Mutating a minibinder against 8-oxo-dGTP diphosphatase

The binder covered a stretch of β-sheet rich in valine and leucine, bordered by loops with charged and aromatic side chains and by the start of a helix. This surface belongs to a gammaproteobacterial 8-oxo-dGTP diphosphatase, and the 78-residue helical minibinder met it mainly through helices 1 and 4.

Target sequence: MKQVLVTAAAILNSKGELLIAKRPDDKHQGGLWEFPGGKVEAGEEILTALDRELFEELGIKTLAAKPLIKVSHDYLDKSVVLDVWVVTEFSGKAEGREGQEVRWIVHSDIDSYTFPAANLPIIEAFKNYIGENLG

Starting binder: MLDKELMDKLFEVYDENEKEIKKEAKKTGKSPSTVLMEFAAKRIKEEGDKELLEYFKKMLKEKKFSPAIALFLYAIDR

Here is the predicted structure of the unmutated complex.
């Protein structure tokens, strides 16, 4: 069975700010914000992939992460999975290493940013996480 | 139903043309999902499935793809 597996992170700093990234321009879809991450390679463990992607994209090393939400849909003999984590500890200074715009936002401002429709479950899960851990 | 038919077609077209889609995306600066949708629209039109084609065009114009299709399009762009 062929699977497309993507991992992504809601990255929180010590101030409780959330890291978001703006996708590179696409003539038809540019200008959307997203949670950093990328595809998991064949045979790669999920947290290894997350750490690799965050280093490649942001220059940070993941030190602590917790599961946030996993979204999946099956098609015939194939599947698509998005496996999302909260990153609560990291080292390094996050910067857009692949040309993306990177922004630390106050988590309560998340609705002021436009995300792909596929990220809406992540935003909902993130709000629940914040309510349980900060409120 | 038409959403499932569209999802199956998108996956089929992607699976059959993954290398060409990635190559065209890199050449044109378009995302792989944009290129996939162009390939799929052409395929559906060539197959003469007018009902599926109109459904696809509607979903694209209104940006109201189902959660499953939206996740797939997002994932291939990662």
């Amino acid at each position: 069975m062929k699977q497309v597996l993507v991992t992504a992170a809601a990255i929180l700093n010590s101030k409780g700010e959330l890291l978001i990234a703006k996708r590179p321009d696409d003539k038809h879809q540019g200008g959307l914000w997203e949670f950093p991450g990328g595809k998991v390679e064949a045979g790669e463990e999920i947290l290894t992939a997350l750490d690799r992607e965050l280093f490649e994209e942001l220059g940070i090393k993941t030190l602590a992460a917790k599961p946030l939400i996993k979204v999946s849909h099956d098609y015939l003999d194939k599947s698509v999975v998005l496996d999302v984590w909260v990153v609560t500890e990291f080292s390094g200074k996050a910067e857009g290493r692949e040309g993306q715009e990177v922004r630390w936002i106050v988590h309560s401002d998340i609705d002021s940013y436009t995300f792909p429709a596929a990220n809406l479950p992540i935003i909902e899960a993130f709000k629940n996480y914040i309510g349980e851990n900060l409120g | 139903m038409l959403d499932k038919e569209l999802m199956d077609k998108l996956f089929e077209v992607y699976d059959e043309n993954e290398k060409e889609i990635k190559k065209e995306a890199k050449k044109t600066g378009k995302s792989p999902s944009t290129v996939l949708m162009e390939f799929a629209a052409k395929r559906i039109k060539e197959e003469g499935d007018k009902e599926l084609l109109e459904y696809f065009k509607k979903m694209l114009k209104e940006k109201k793809f189902s959660p499953a299709i939206a996740l797939f399009l997002y994932a291939i762009d990662r």

All structures and outcomes here are computed predictions, plausible but never verified by measurement. Each mutant was built on, and compared with, the best design so far, called the baseline. Mutations are always in the binder, and target residues are labelled as such.

1. E18R+F72Y+D77Q was a much poorer predicted binder. The model could not place it reliably, so the new contacts are unknown. Previously, F72 in helix 4 had rested on target V80, D77 had formed a salt bridge with target R23, and E18 in helix 1 had only grazed target K2. A hydroxyl beside valine or a more positive charge near basic residues could be responsible.

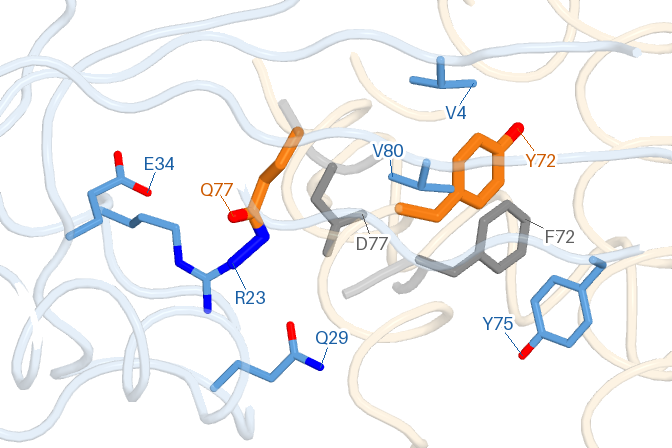
D77Q and F72Y near target R23 and V80, with old side chains gray, new ones orange and target residues blue. Only one of the repeated predictions is pictured each time, with dashes for its possible hydrogen bonds; the text follows the consensus of the predictions, so the two can differ.

2. A70E+A75L was predicted to strengthen binding and became the baseline. Both helix 4 alanines had hardly reached the target. L75 now lay against target V4, V6, V80, V81 and L82, a natural setting for leucine, while E70 hydrogen-bonded to target H28. Y74 gained contacts with target R23 and E34, and D77 lost its salt bridge. Either mutation could have supplied the benefit.

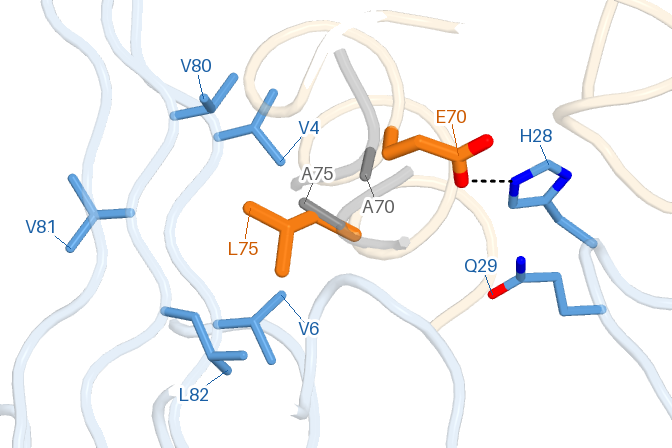
A75L and A70E with target V4, V6, H28, V80 and L82.

3. With Y74Q+I76Q, the modelled interface deteriorated. In helix 4, Y74 had touched target R23, L82, P116 and A118 and hydrogen-bonded to target E34 and N119. Glutamine kept only the P116 contact and N119 bond, presumably for lack of a broad ring. Position 76 also lost its backbone hydrogen bond to target K39.

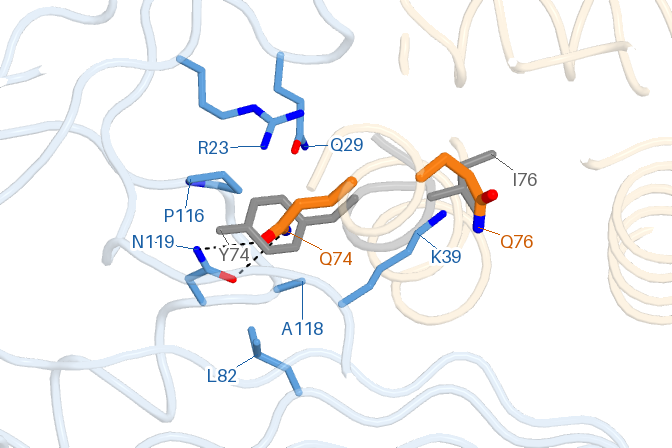
Y74Q and I76Q with target K39, L82, P116 and N119.

4. F11M+E70A+L75A was predicted to be harmful. Restoring the two alanines removed the bond to target H28 and the leucine's hydrophobic contacts. In helix 1, F11 had lain against target K2, K78 and V80, whereas methionine reached target Y75 and K78, and the binder shifted. The reversions leave methionine's own effect uncertain.

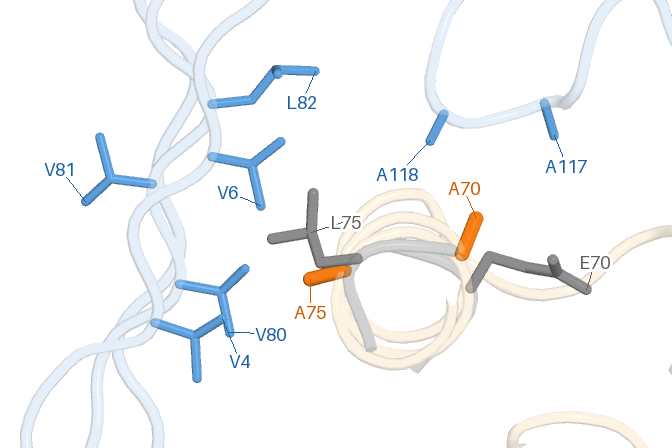
L75A and E70A with target V4, V6, V80 and A118.

5. F11D+P67L+R78L was predicted to weaken binding severely, and no dependable complex emerged. R78, at the binder's tail, had formed a salt bridge with target E34 and hydrogen bonds to the backbone of target F35 and G37. Leucine can do neither. Aspartate also put a charge where F11 had touched target V80, while P67 had only brushed target H73.

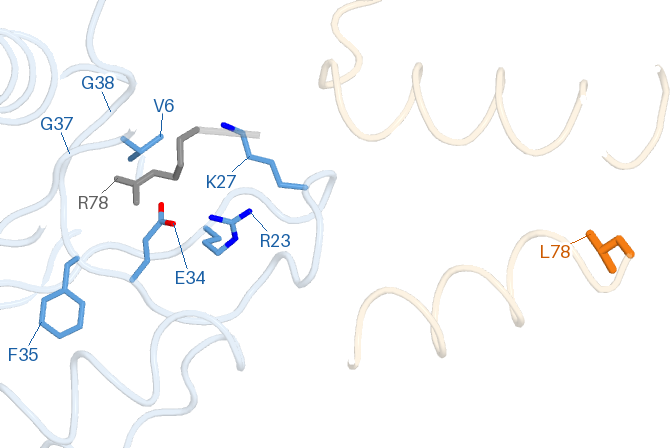
R78L laid onto the earlier design's pose, with target E34, F35 and G37.

6. D15N+Y74H gave a poorer predicted binder. Neutral asparagine gave up the helix 1 salt bridge to target K2. Histidine still touched target P116 and A118, but lost tyrosine's other contacts and both hydrogen bonds, suggesting that the smaller ring spanned this site less well.

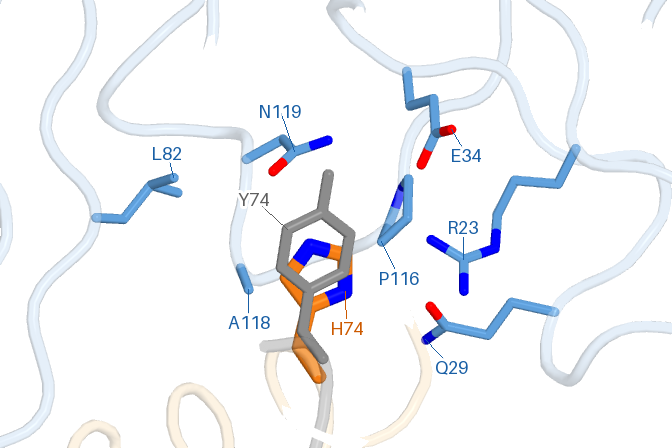
Y74H with target R23, E34, P116, A118 and N119.

7. D15E+L75A was predicted to be harmless but no help, so the baseline stayed. E15 touched target K2 without a salt bridge, alanine barely reached the valines that L75 had covered, and E70 lost its bond to target H28. The contacts do not explain the tie. Either L75 mattered less than it appeared to, or E15 compensated.

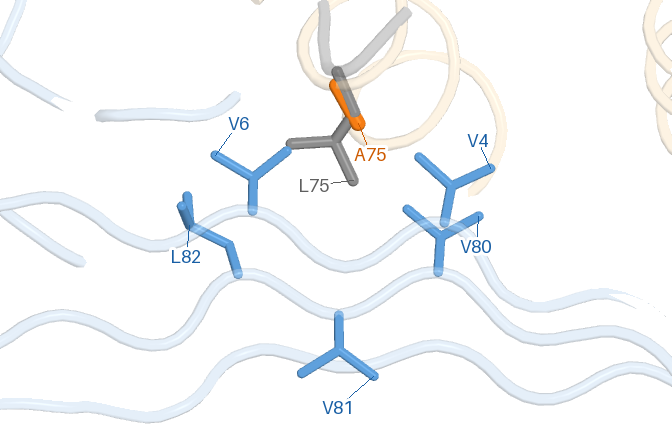
L75A with target V4, V6, V80, V81 and L82.

8. The modelled interface deteriorated sharply with E70A+R78N, leaving no trustworthy placement. Alanine could not bond to target H28, but mutant 7 had tolerated losing that bond. Suspicion therefore falls on asparagine, which is uncharged and probably too short to replace arginine between target E34 and the nearby backbone.

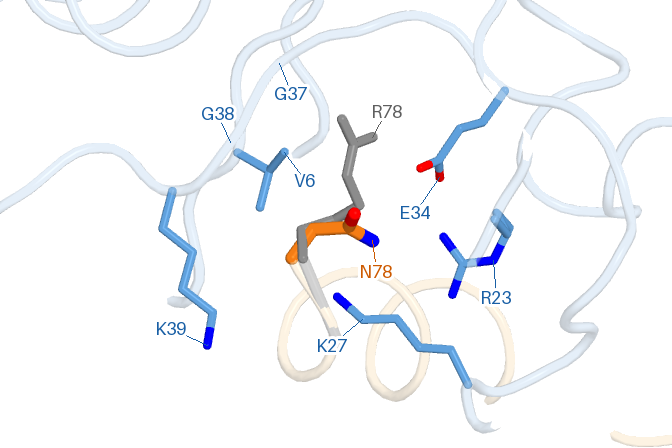
R78N laid onto the earlier design's pose, with target E34 and G37.

9. L71A+I76V was a far poorer predicted binder. L71 in helix 4 had nestled among target V71, H73, V80 and L82, while alanine merely skimmed H73 and V80, probably leaving a hydrophobic gap. V76 lacked the backbone bond to target K39. New polar contacts from Y14 and E18 to that lysine did not make up the difference.

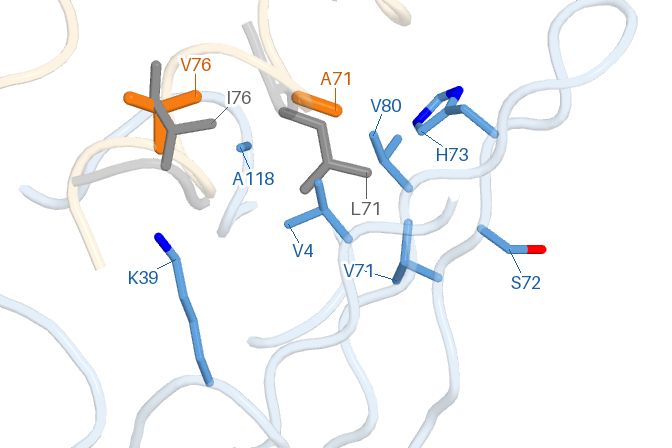
L71A and I76V with target K39, V71, H73 and V80.

10. A68D+L71I was predicted to weaken binding. Isoleucine touched target V71 and A118 but no longer H73, V80 or L82, so branching close to the backbone may suit this site poorly. Aspartate, also in helix 4, largely lost alanine's contact with target H73 and may share the blame.

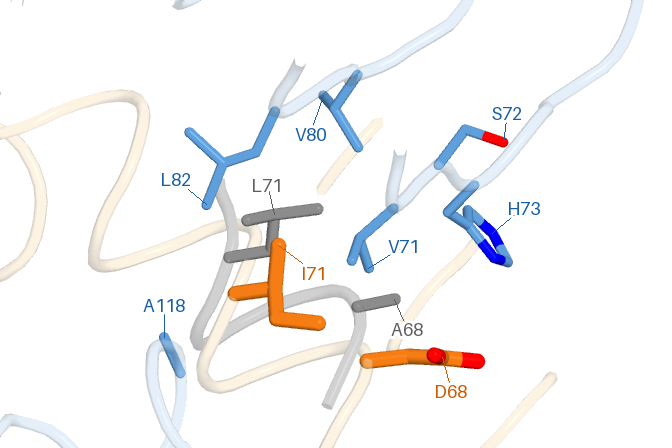
L71I and A68D with target V71, H73, V80, L82 and A118.

11. D15E+I76V was predicted to be helpful and was carried forward. The longer acid kept the salt bridge to target K2, and V76 kept the backbone bond to target K39. L75 added its own backbone bond to that lysine, F11 reached target Q3, and binder K22 no longer sat near the like charge of target K39. These changes may have outweighed the lost hydrogen bonds to target H28 and E34. Valine's success here also points to L71A as the problem in mutant 9.

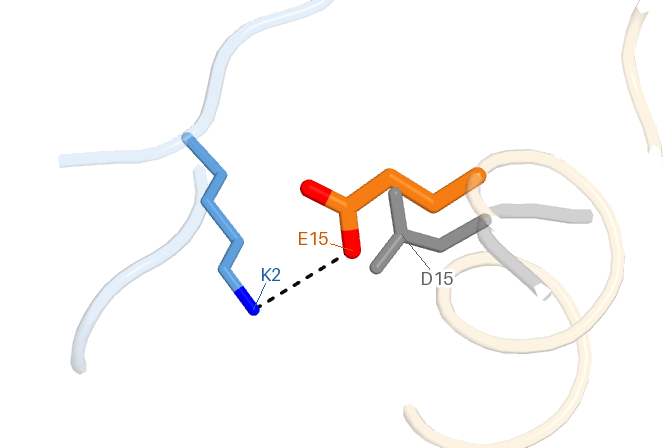
D15E beside target K2.

12. A68G+L71V was predicted to be very harmful. Of leucine's partners, target V71, S72, H73, V80 and L82, valine retained only H73, which glycine scarcely touched. Both backbone bonds to target K39 disappeared too. A shorter side chain at 71 may have unsettled the whole of helix 4.

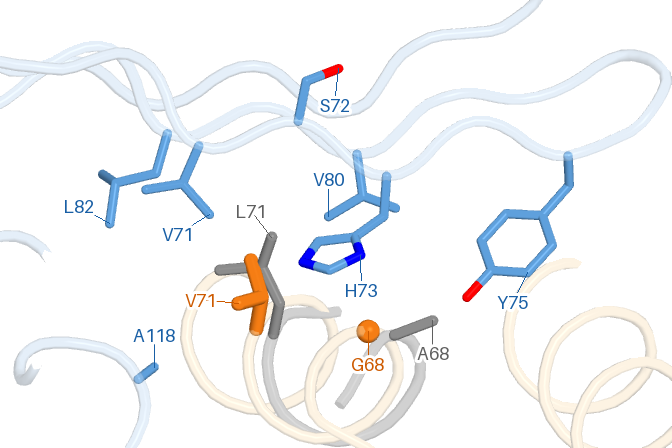
L71V and A68G with target V71, H73, V80 and L82.

13. With K4E+A41G+A68G, the modelled interface improved, giving a new baseline. E4 in helix 1 lost lysine's faint contact with target Y75, position 41 in helix 2 had no steady contact before or after, and G68 loosened the contact with target H73. F11 also left target V80, so the contacts offer no explanation for the gain. Since glycine was acceptable at 68, L71V was probably what hurt mutant 12.

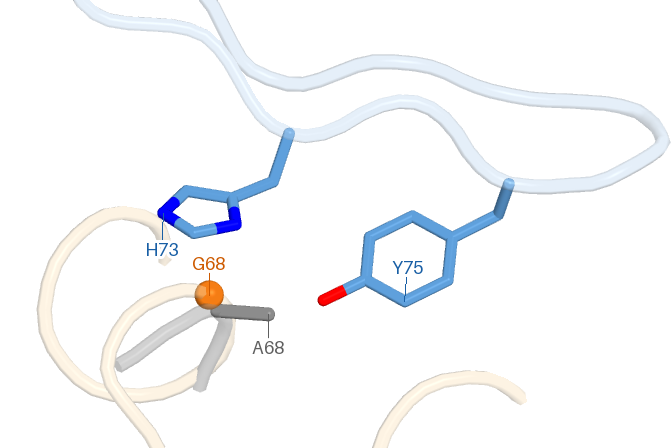
A68G near target H73 and Y75.

14. D3E+D49N+Y74L was a much poorer predicted binder. Leucine abandoned tyrosine's contacts with target L82 and A118 and its bond to target N119, keeping P116 and turning to target R23, H28 and Q29. The binder shifted, pulling L71 off target V71 and H73. E3 in helix 1 newly touched target Y75, while loop position 49 remained out of contact.

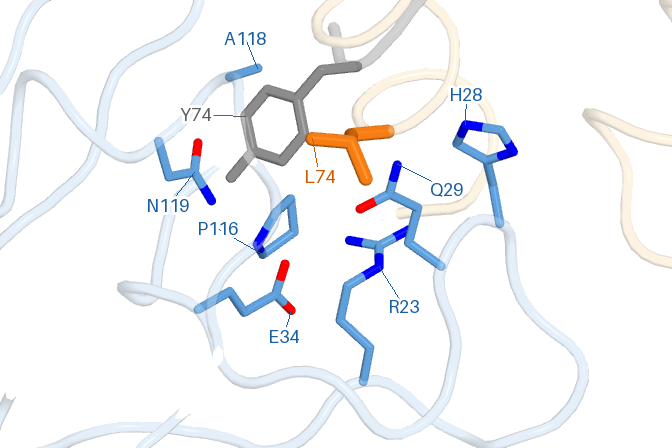
Y74L with target R23, H28, Q29, P116 and N119.

15. D3E+S31A+Y74L was predicted to weaken binding greatly. L74 again favored the target's R23, H28 and Q29 loop, and L75 lost its hold on target K39, V81 and L82. Loop residue A31 gained a contact with target K27, while E3 only grazed target Y75. Contacts on that loop seemed a poor trade for those on the sheet.

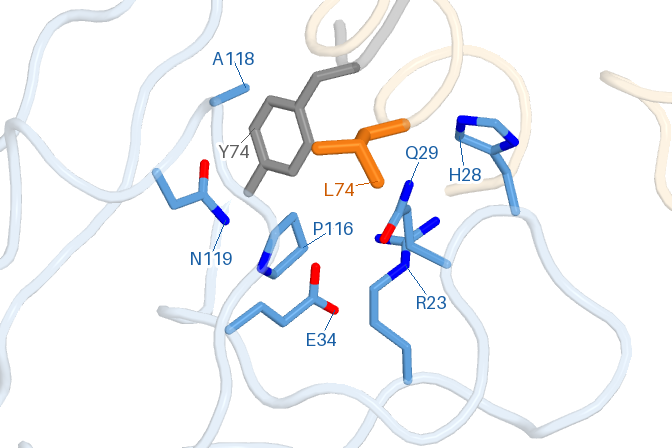
Y74L with target R23, H28, Q29, A118 and N119.

16. D3E+Y74L was predicted to be harmful, though less so than the two triple mutants. L74 touched target R23, H28 and P116, again missing L82, A118 and N119, despite which E70 gained hydrogen bonds to target H28 and Q29. With E3 hardly touching the target, losing tyrosine is the likelier cause, although the two mutations were never separated.

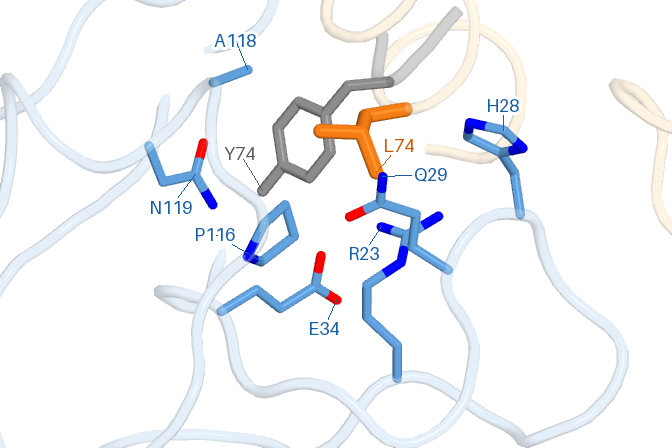
Y74L with target R23, H28, P116 and N119.

17. S31A+F39Y made a poorer predicted binder. A31 reached target H28 where serine had made no steady contact, and position 39 in helix 2 stayed off the interface. L75 and V76 both lost their backbone bonds to target K39, perhaps through an indirect change in how the binder sat.

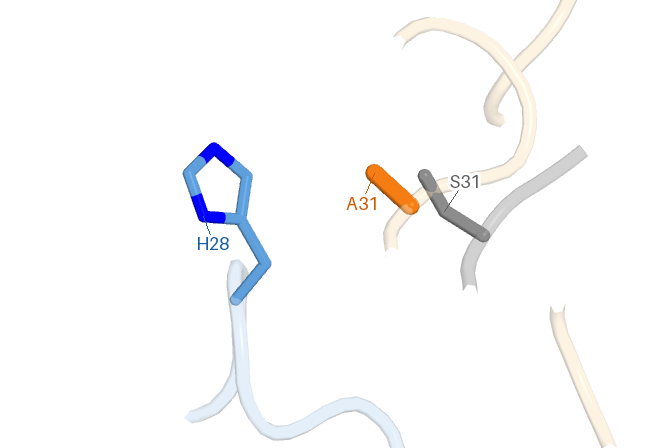
S31A beside target H28.

The best design was mutant 13, a far better predicted binder than the start, with a confidently modelled interface. It carried K4E+D15E+A41G+A68G+A70E+A75L+I76V.

Final binder: MLDEELMDKLFEVYEENEKEIKKEAKKTGKSPSTVLMEFAGKRIKEEGDKELLEYFKKMLKEKKFSPGIELFLYLVDR

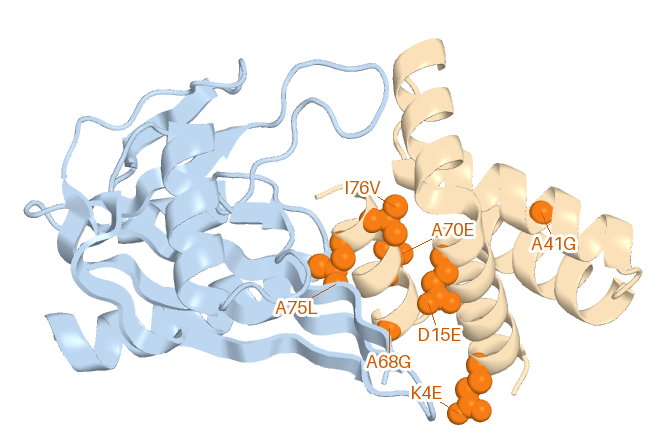
The final complex, with the target pale blue, the binder pale orange and side chains that differ from the start as orange spheres.

For this target, the predictions favor a binder anchored by helix 4 and its tail. They favor leucine at 71 against target V71, H73, V80 and L82, tyrosine at 74 across target L82, P116, A118 and N119, and arginine at 78 to engage target E34 and the backbone of F35 and G37. F72 and L75 cover the sheet's valines, although L75 was dispensable in one mutant, and the backbone at 75 and 76 bonds to target K39. From helix 1, the predictions favor phenylalanine at 11 and an acid at 15 facing target K2.

They disfavor small or β-branched residues at 71, replacing the tyrosine at 74, removing the arginine at 78, and gaining contacts around target H28 at the sheet's expense. Every mutant combined several mutations, so these preferences remain inferences, best supported where different substitutions at one position agreed.